# Shaping a minibinder for an SRPBCC domain protein

Our target is an SRPBCC domain-containing protein from Roseibium sp., possibly just one domain of it. The site combines helices, strands and loops, and our binder is an 82-residue miniprotein with three helices. Every structure and binding outcome here is a computer prediction, not a measurement.

The target sequence: MTLEKSVSIAVTSNAVFNALTSPQEIVKHFPFEAVTSDCREDGEITFQGAVNGVPFTDYGRITRFEPGKAFAYRYWSTNHGTERRPENELEVRYEIVAGQDQTHLKVVQDRISSPDYFDMMNTAWDHLLGALKQNLESRS

The starting binder: REKVLKIFGDFETMLFRFERNDDDKRRKPEKAVKALVEEVDEIKRIVDDDDDDDDDEDEDKLKKVLIMLMWKLAQFMIAFAR

Predicted structure:
């Protein structure tokens, strides 16, 4: 199963790209306590946090890192209950297209095998992209 | 404000669906789920603790936490699909 969401944001494409890829920006817009990133294709990005003292780590093996245009990674979390292996990974892709007065952001989450996961993430992405849009537009 | 309450309501709907499907026959990460529920209860106390000096930063923080809880609850669905 593949999940797709889109939002238009009244900022530059570089601002959208930085919000998705820079560790200092990610913690402002996404619900993580710490992020580390190699900031390059074939590098690693990690997302760390805790829920009521129970820690988690989400991992991304970066597959695309194209400033202002695209960011993608193979995604795995300690909460998936699987081993971190290629067959157990999901995929997250961001595609960014600069318009005249706004930037179009498309998120694609691929390799989803659970219908319940799809339904829940379909709602979660709406809220996340809405919050990202609001945060970025309020800075300009 | 209204956006935080909507996110909270959507999360509660997801949690009720998860709990309704609860069965000891499926492998469940009970400790992690209890942590999610306790975090939701803490958020309820923060929202109910009115302060006229509430600013947009506190609401943004609550929205981020709620979205994180949705994201983590969804991840457990992957574990349960096996």
């Amino acid at each position: 199963m593949t999940l797709e969401k889109s939002v238009s944001i009244a900022v530059t494409s570089n601002a959208v790209f930085n919000a998705l890829t820079s560790p200092q920006e990610i913690v402002k817009h996404f619900p993580f306590e710490a992020v580390t990133s190699d900031c390059r294709e074939d590098g690693e990005i990690t997302f760390q946090g805790a829920v009521n003292g129970v820690p988690f780590t989400d991992y991304g093996r970066i597959t695309r890192f194209e400033p202002g245009k695209a960011f993608a990674y193979r995604y795995w979390s300690t909460n998936h209950g699987t081993e971190r292996r290629p067959e157990n990974e999901l995929e997250v892709r961001y595609e960014i297209v600069a318009g005249q007065d706004q930037t179009h952001l498309k998120v694609v989450q691929d390799r989803i095998s659970s219908p319940d996961y799809f339904d829940m993430m379909n709602t979660a992405w709406d809220h996340l992209l809405g919050a990202l849009k609001q945060n970025l537009e309020s800075r300009s | 404000r209204e956006k935080v309450l909507k996110i909270f309501g959507d999360f509660e709907t997801m949690l009720f669906r998860f709990e309704r499907n609860d069965d000891d026959k499926r492998r469940k990460p009970e400790k992690a789920v209890k942590a999610l529920v306790e975090e939701v209860d803490e958020i309820k106390r923060i929202v109910d603790d009115d302060d006229d000096d509430d600013d947009d930063e506190d609401e943004d923080k609550l929205k981020k936490v709620l979205i994180m809880l949705m994201w983590k609850l969804a991840q457990f669905m992957i574990a349960f699909a096996r």

Each round modifies the best design so far and is compared with it. Substitutions are always in the binder, and simultaneous ones share the credit or blame.

## The third helix and its neighbours

We begin with Lys64 to Met, Trp71 to Tyr and Gln75 to Ile, which our model estimates diminish binding. No reliable pose emerges, so we reason from the old contacts. Lys64 hydrogen-bonds to the target's Val27 backbone, Trp71 rests on target Met121, Trp125 and Leu128, and Gln75 hydrogen-bonds to target Asp58, Tyr75, Ser77 and Asn79. Isoleucine cannot make those bonds, and a smaller ring may fill less space.

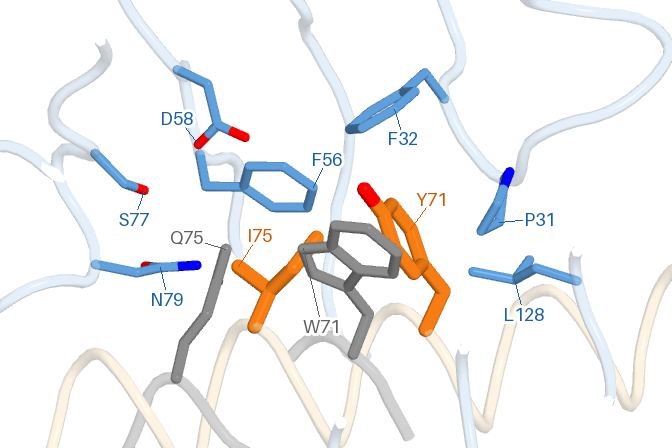
Gln75 to Ile and Trp71 to Tyr near target Phe56, Asp58 and Leu128, with old side chains gray, new ones orange and target residues blue. These views use one predicted model apiece and draw its polar contacts as dashes; a bond that most other predictions lack is treated as absent in the text.

In round two, Leu36 to Gln, Lys64 to Tyr and Ala79 to Tyr render the binder less potent in the prediction. The pose is again uncertain. Glutamine may be a poor substitute for leucine against the target's nonpolar Val51, and Lys64's hydrogen bond is at stake once more.

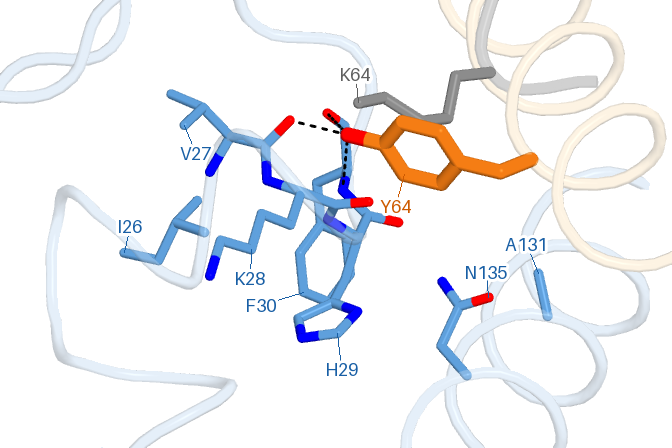
Lys64 to Tyr beside target Val27, Lys28 and Phe30.

If we introduce Ala35 to Val, Leu73 to Ile and Phe76 to Tyr, the computed verdict is impairment. The originals lie against target Val51 and Val54, Met120, and Asn79, respectively. These are conservative changes, and without a trustworthy pose the cause stays open.

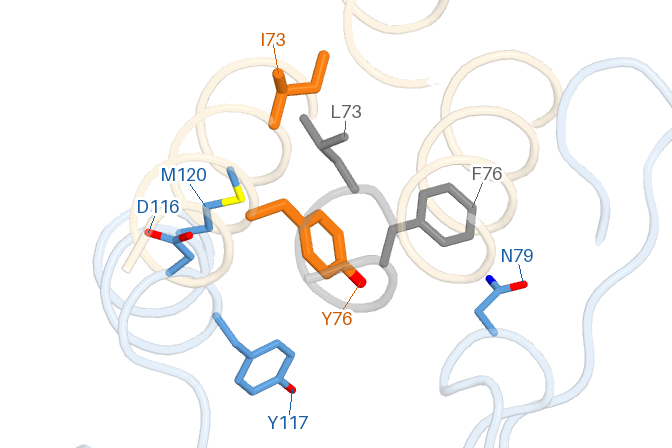
Phe76 to Tyr and Leu73 to Ile, overlaid on the earlier design's pose, near target Asn79 and Met120.

With Glu38 to Arg, Glu39 to Leu and Ile78 to Lys, the modelled complex is weaker. Its geometry is unsettled. Glu38 had hydrogen-bonded to target Asn52, while Ile78 sat against target His80, Leu90 and Tyr117, a largely nonpolar setting that probably disfavours a charge.

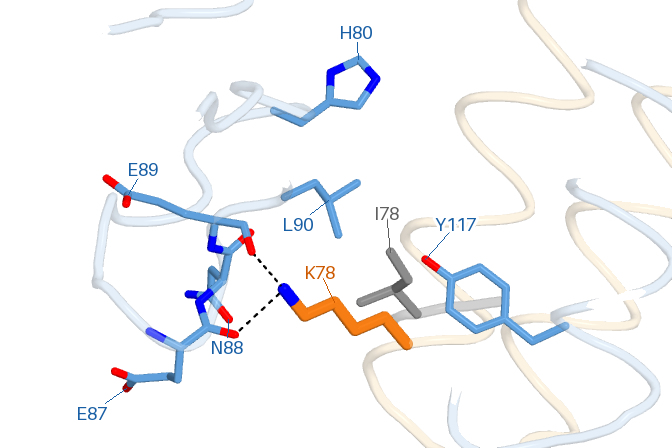
Ile78 to Lys among target His80, Leu90 and Tyr117.

Here's what Asp60 to Thr and Leu73 to Met do: they lower predicted affinity. Asp60 only grazes the target, whereas Leu73 leans on target Met120. Both replacements of this leucine accompany a loss, hinting that its shape matters, though neither yields a dependable pose. We still hold the starting design.

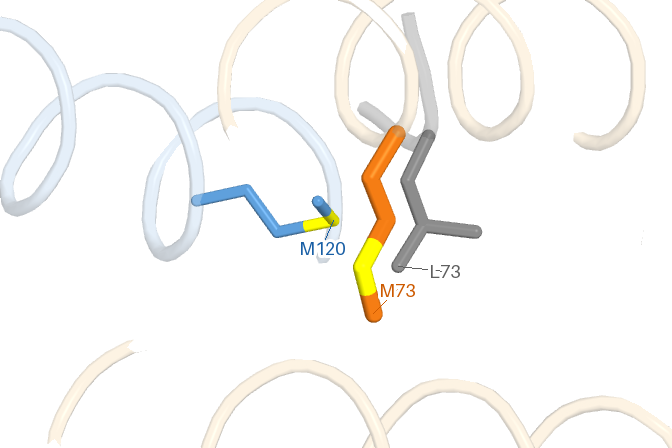
Leu73 to Met beside target Met120.

## Around the target's Phe56 and Met120

The variant with Arg1 to Met, Lys72 to Phe and Ala79 to Gly is expected to bind more strongly. Position 72 gives up a salt bridge with target Asp58, keeps target Phe56, and adds packing on target Val51 and Asn79. An aromatic ring plausibly suits this greasy patch. Flexible Gly79 makes a backbone hydrogen bond with target His80, while position 1 has no lasting contact. All three substitutions carry forward.

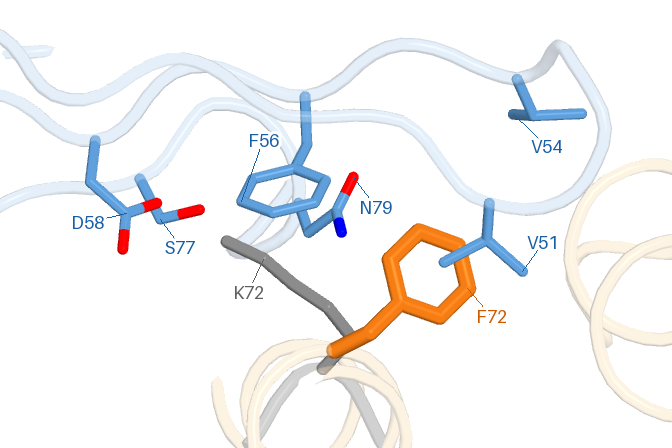
Lys72 to Phe near target Val51, Phe56, Asp58 and Asn79.

For Leu36 to Met with Phe72 to Tyr, our model estimates essentially unchanged binding. Either residue at 36 just brushes target Val51. Tyrosine keeps the packing on target Val51 and Phe56 but loses Asn79, and its hydroxyl finds no partner. We keep neither.

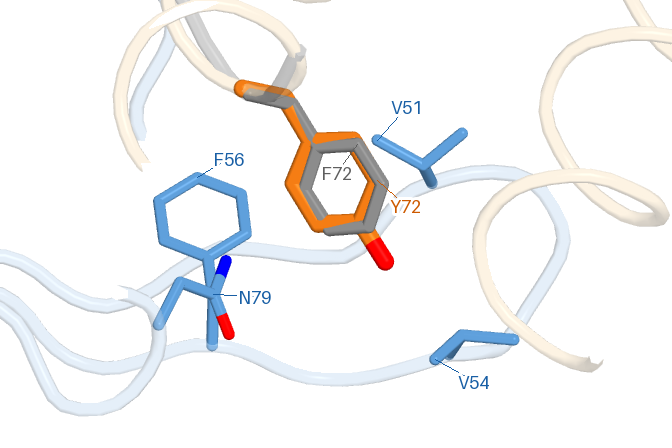
Phe72 to Tyr beside target Val51, Phe56 and Asn79.

Arg17 to Trp and Met77 to Ser leave the binder about as potent in the model. Salt bridges with target Asp116 and Asp119 vanish, and serine gives up methionine's packing on target Asp116, Tyr117 and Met120. The binder's Phe18 now reaches that Met120, perhaps compensating. The pair is set aside.

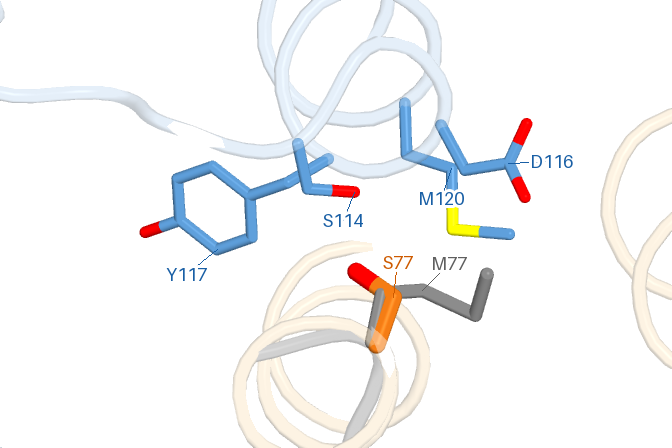
Met77 to Ser near target Ser114, Asp116, Tyr117 and Met120.

If Arg17 to Trp comes with Met68 to Arg and Ile78 to Val, the predicted verdict is no real change. Arg68 gains a salt bridge with target Glu33 as position 17 loses its own, and valine retains isoleucine's partners. Gains and losses may cancel, and the round-six design stays.

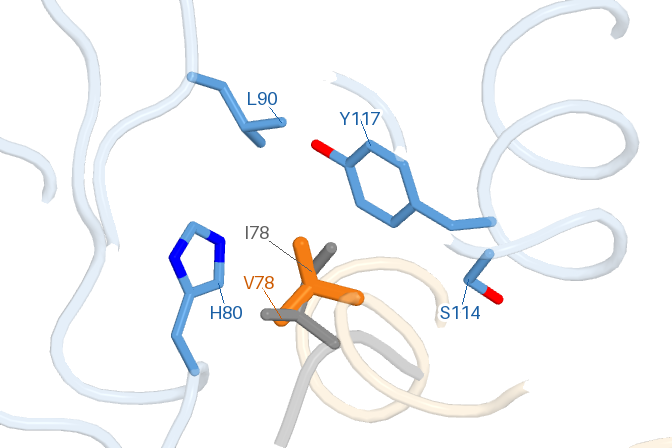
Ile78 to Val among target His80, Leu90 and Tyr117.

When we introduce Met14 to Lys, Ala35 to Met and Lys64 to Gly, the computed complex is weaker. There is no convincing pose, but each change is suspect: a charge where methionine met target Met120 and Thr123, extra bulk against target Val51 and Val54, and no side chain to reach target Val27.

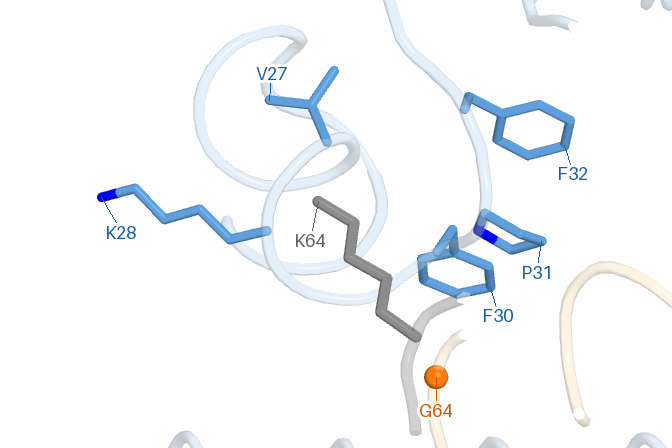
Lys64 to Gly near target Val27, Lys28 and Pro31.

Now Lys3 to Glu, Glu38 to Lys and Met77 to Ser: together they raise predicted affinity. Positions 3 and 38 remain marginal contacts. Ser77 trades packing for a backbone hydrogen bond with target Ser114, while the binder's Phe18 and Met70 settle onto target Met120 and Thr123. A smaller residue may let the helices seat differently, although the same serine brought no net gain in round eight. We adopt all three.

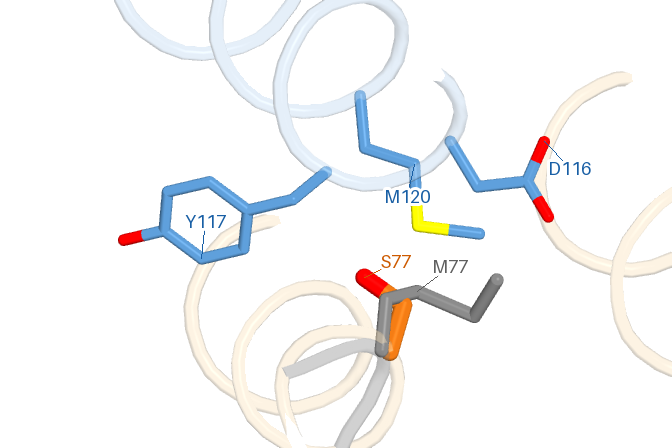
Met77 to Ser beside target Asp116, Tyr117 and Met120.

## Polar contacts at the target's Tyr75 and Val27

The variant with Phe18 to Met and Gln75 to Glu should, by the model, bind more weakly. Met18 loses contact with target Met120. Glutamate preserves hydrogen bonds to target Tyr75, His80 and Tyr117, but puts a negative charge near target Asp58, and the binder's Trp71 loses its bond to that aspartate. Repulsion is a likely contributor, and we discard both.

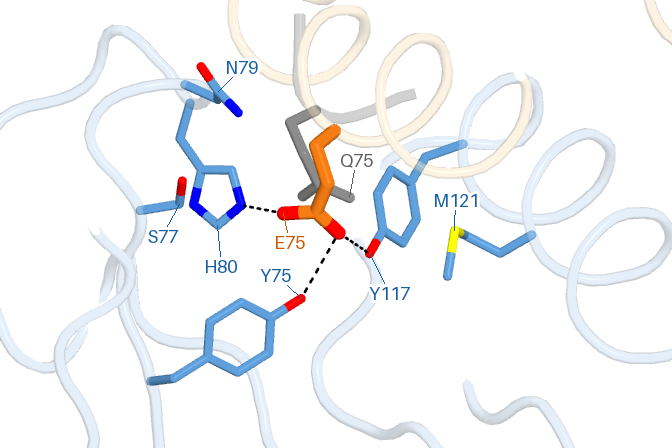
Gln75 to Glu among target Tyr75, His80 and Tyr117.

Our model estimates that Phe18 to Tyr, Lys64 to Arg and Ile78 to Val make little difference to binding. Tyrosine still covers target Met120, and valine keeps the same neighbours. Arginine swaps packing for further hydrogen bonds, reaching the backbone of target Phe30 and Phe32 as well as Val27. None is carried forward.

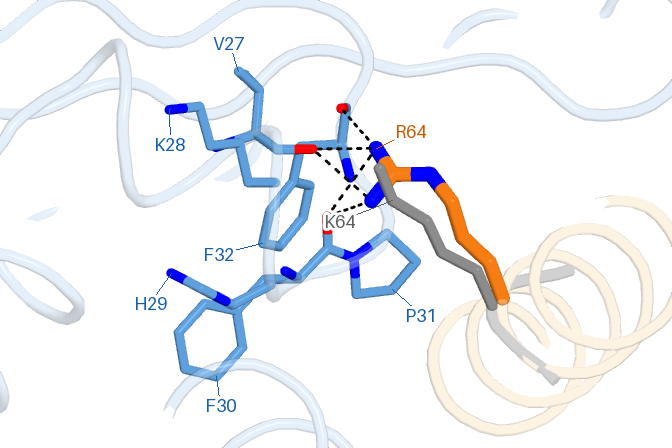
Lys64 to Arg beside target Val27, Phe30 and Phe32.

Arg17 to Glu, Phe18 to Tyr and Lys64 to Glu render the binder less potent, as modelled. Tyr18 packs as before, so suspicion falls on the charge reversals. Glu17 loses the salt bridge with target Asp119, and Glu64 cannot donate a hydrogen bond to the target's Val27 backbone. The round-eleven design stays.

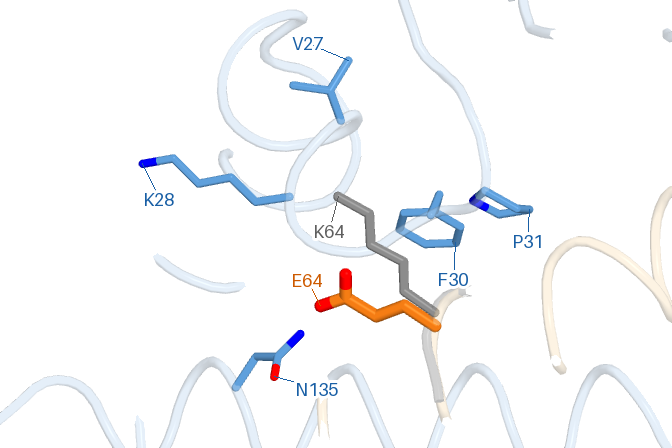
Lys64 to Glu near target Val27, Lys28 and Asn135.

## Around the target's Pro31, and the periphery

If we introduce Met68 to Arg and Ile78 to Val, the predicted verdict is improvement. Methionine rested only on target Pro31. Arginine extends that packing to target Val51 and Phe56 and forms a salt bridge with target Glu33, apparently using both its long stem and its charged tip. Valine's partners are unchanged. We keep the pair, which round nine tested in a different background.

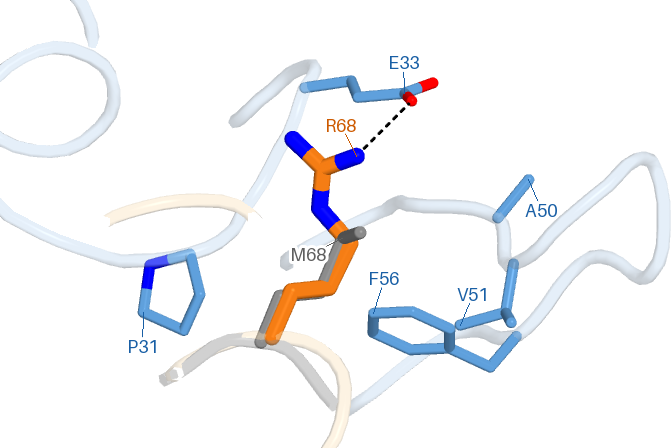
Met68 to Arg among target Pro31, Glu33, Val51 and Phe56.

With Arg17 to Trp, Val47 to Ile and Val65 to Arg, the modelled complex is tighter. None of the new side chains holds a steady target contact, and the salt bridge to target Asp119 is gone. Elsewhere, the binder's Ala35 and Phe72 gain backbone hydrogen bonds with target Asn52 and Asn79, so the effect may be indirect. All three stay.

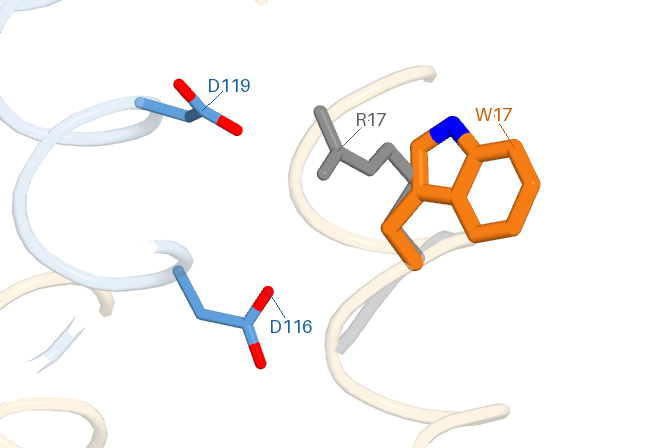
Arg17 to Trp near target Asp116 and Asp119.

Here's what Ile67 to Leu and Leu69 to Met do: they raise computed affinity. Leu67 keeps target Pro31, His127 and Leu128, while Met69 largely withdraws from target Val51. The binder's Leu36 takes up that valine, and its Glu39 meets target Asn52. A subtle repacking may explain the gain, and both substitutions are retained.

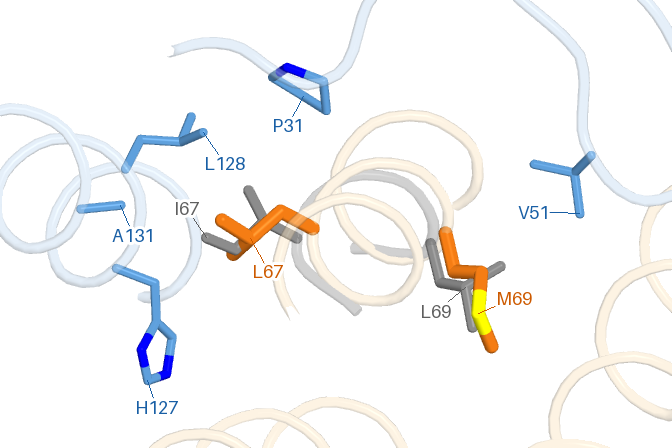
Ile67 to Leu and Leu69 to Met near target Pro31, Val51, His127 and Leu128.

## What this target wants

That last design is the best overall, with a confidently modelled interface and far better predicted binding than the start.

Its sequence: MEEVLKIFGDFETMLFWFERNDDDKRRKPEKAVKALVKEVDEIKRIIDDDDDDDDDEDEDKLKKRLLRMMWFLAQFSVGFAR

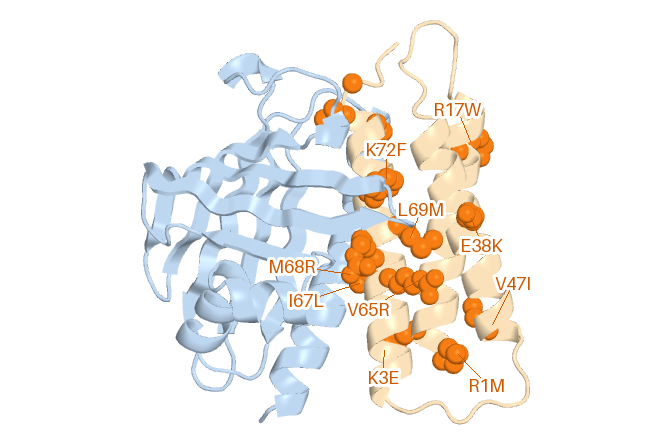
The final complex, with the target pale blue, the binder pale orange and side chains that differ from the start as orange spheres.

The predictions favor an interface carried by the binder's third helix. Trp71 spans a nonpolar pocket around target Trp125 and Leu128 while hydrogen-bonding to target Asp58 and Tyr75. Beside it belong an aliphatic residue at 67, a long positive one at 68 for target Glu33, an aromatic ring at 72 for target Val51 and Phe56, and neutral, polar glutamine at 75. Small serine at 77, branched valine at 78 and glycine at 79 suit the helix's end.

The other helices lend support, with Met14 and an aromatic residue at 18 on target Met120, and Ala35 and Leu36 on target Val51. The salt bridge from position 17 appears dispensable.

The predictions argue against negative charge at 75, lysine at 14 or 78, extra bulk at 35, replacing Leu73, and losing the positive side chain at 64, although that residue makes no firm contact in the final model. Each warning comes from combined substitutions, so treat it as a lead to test individually.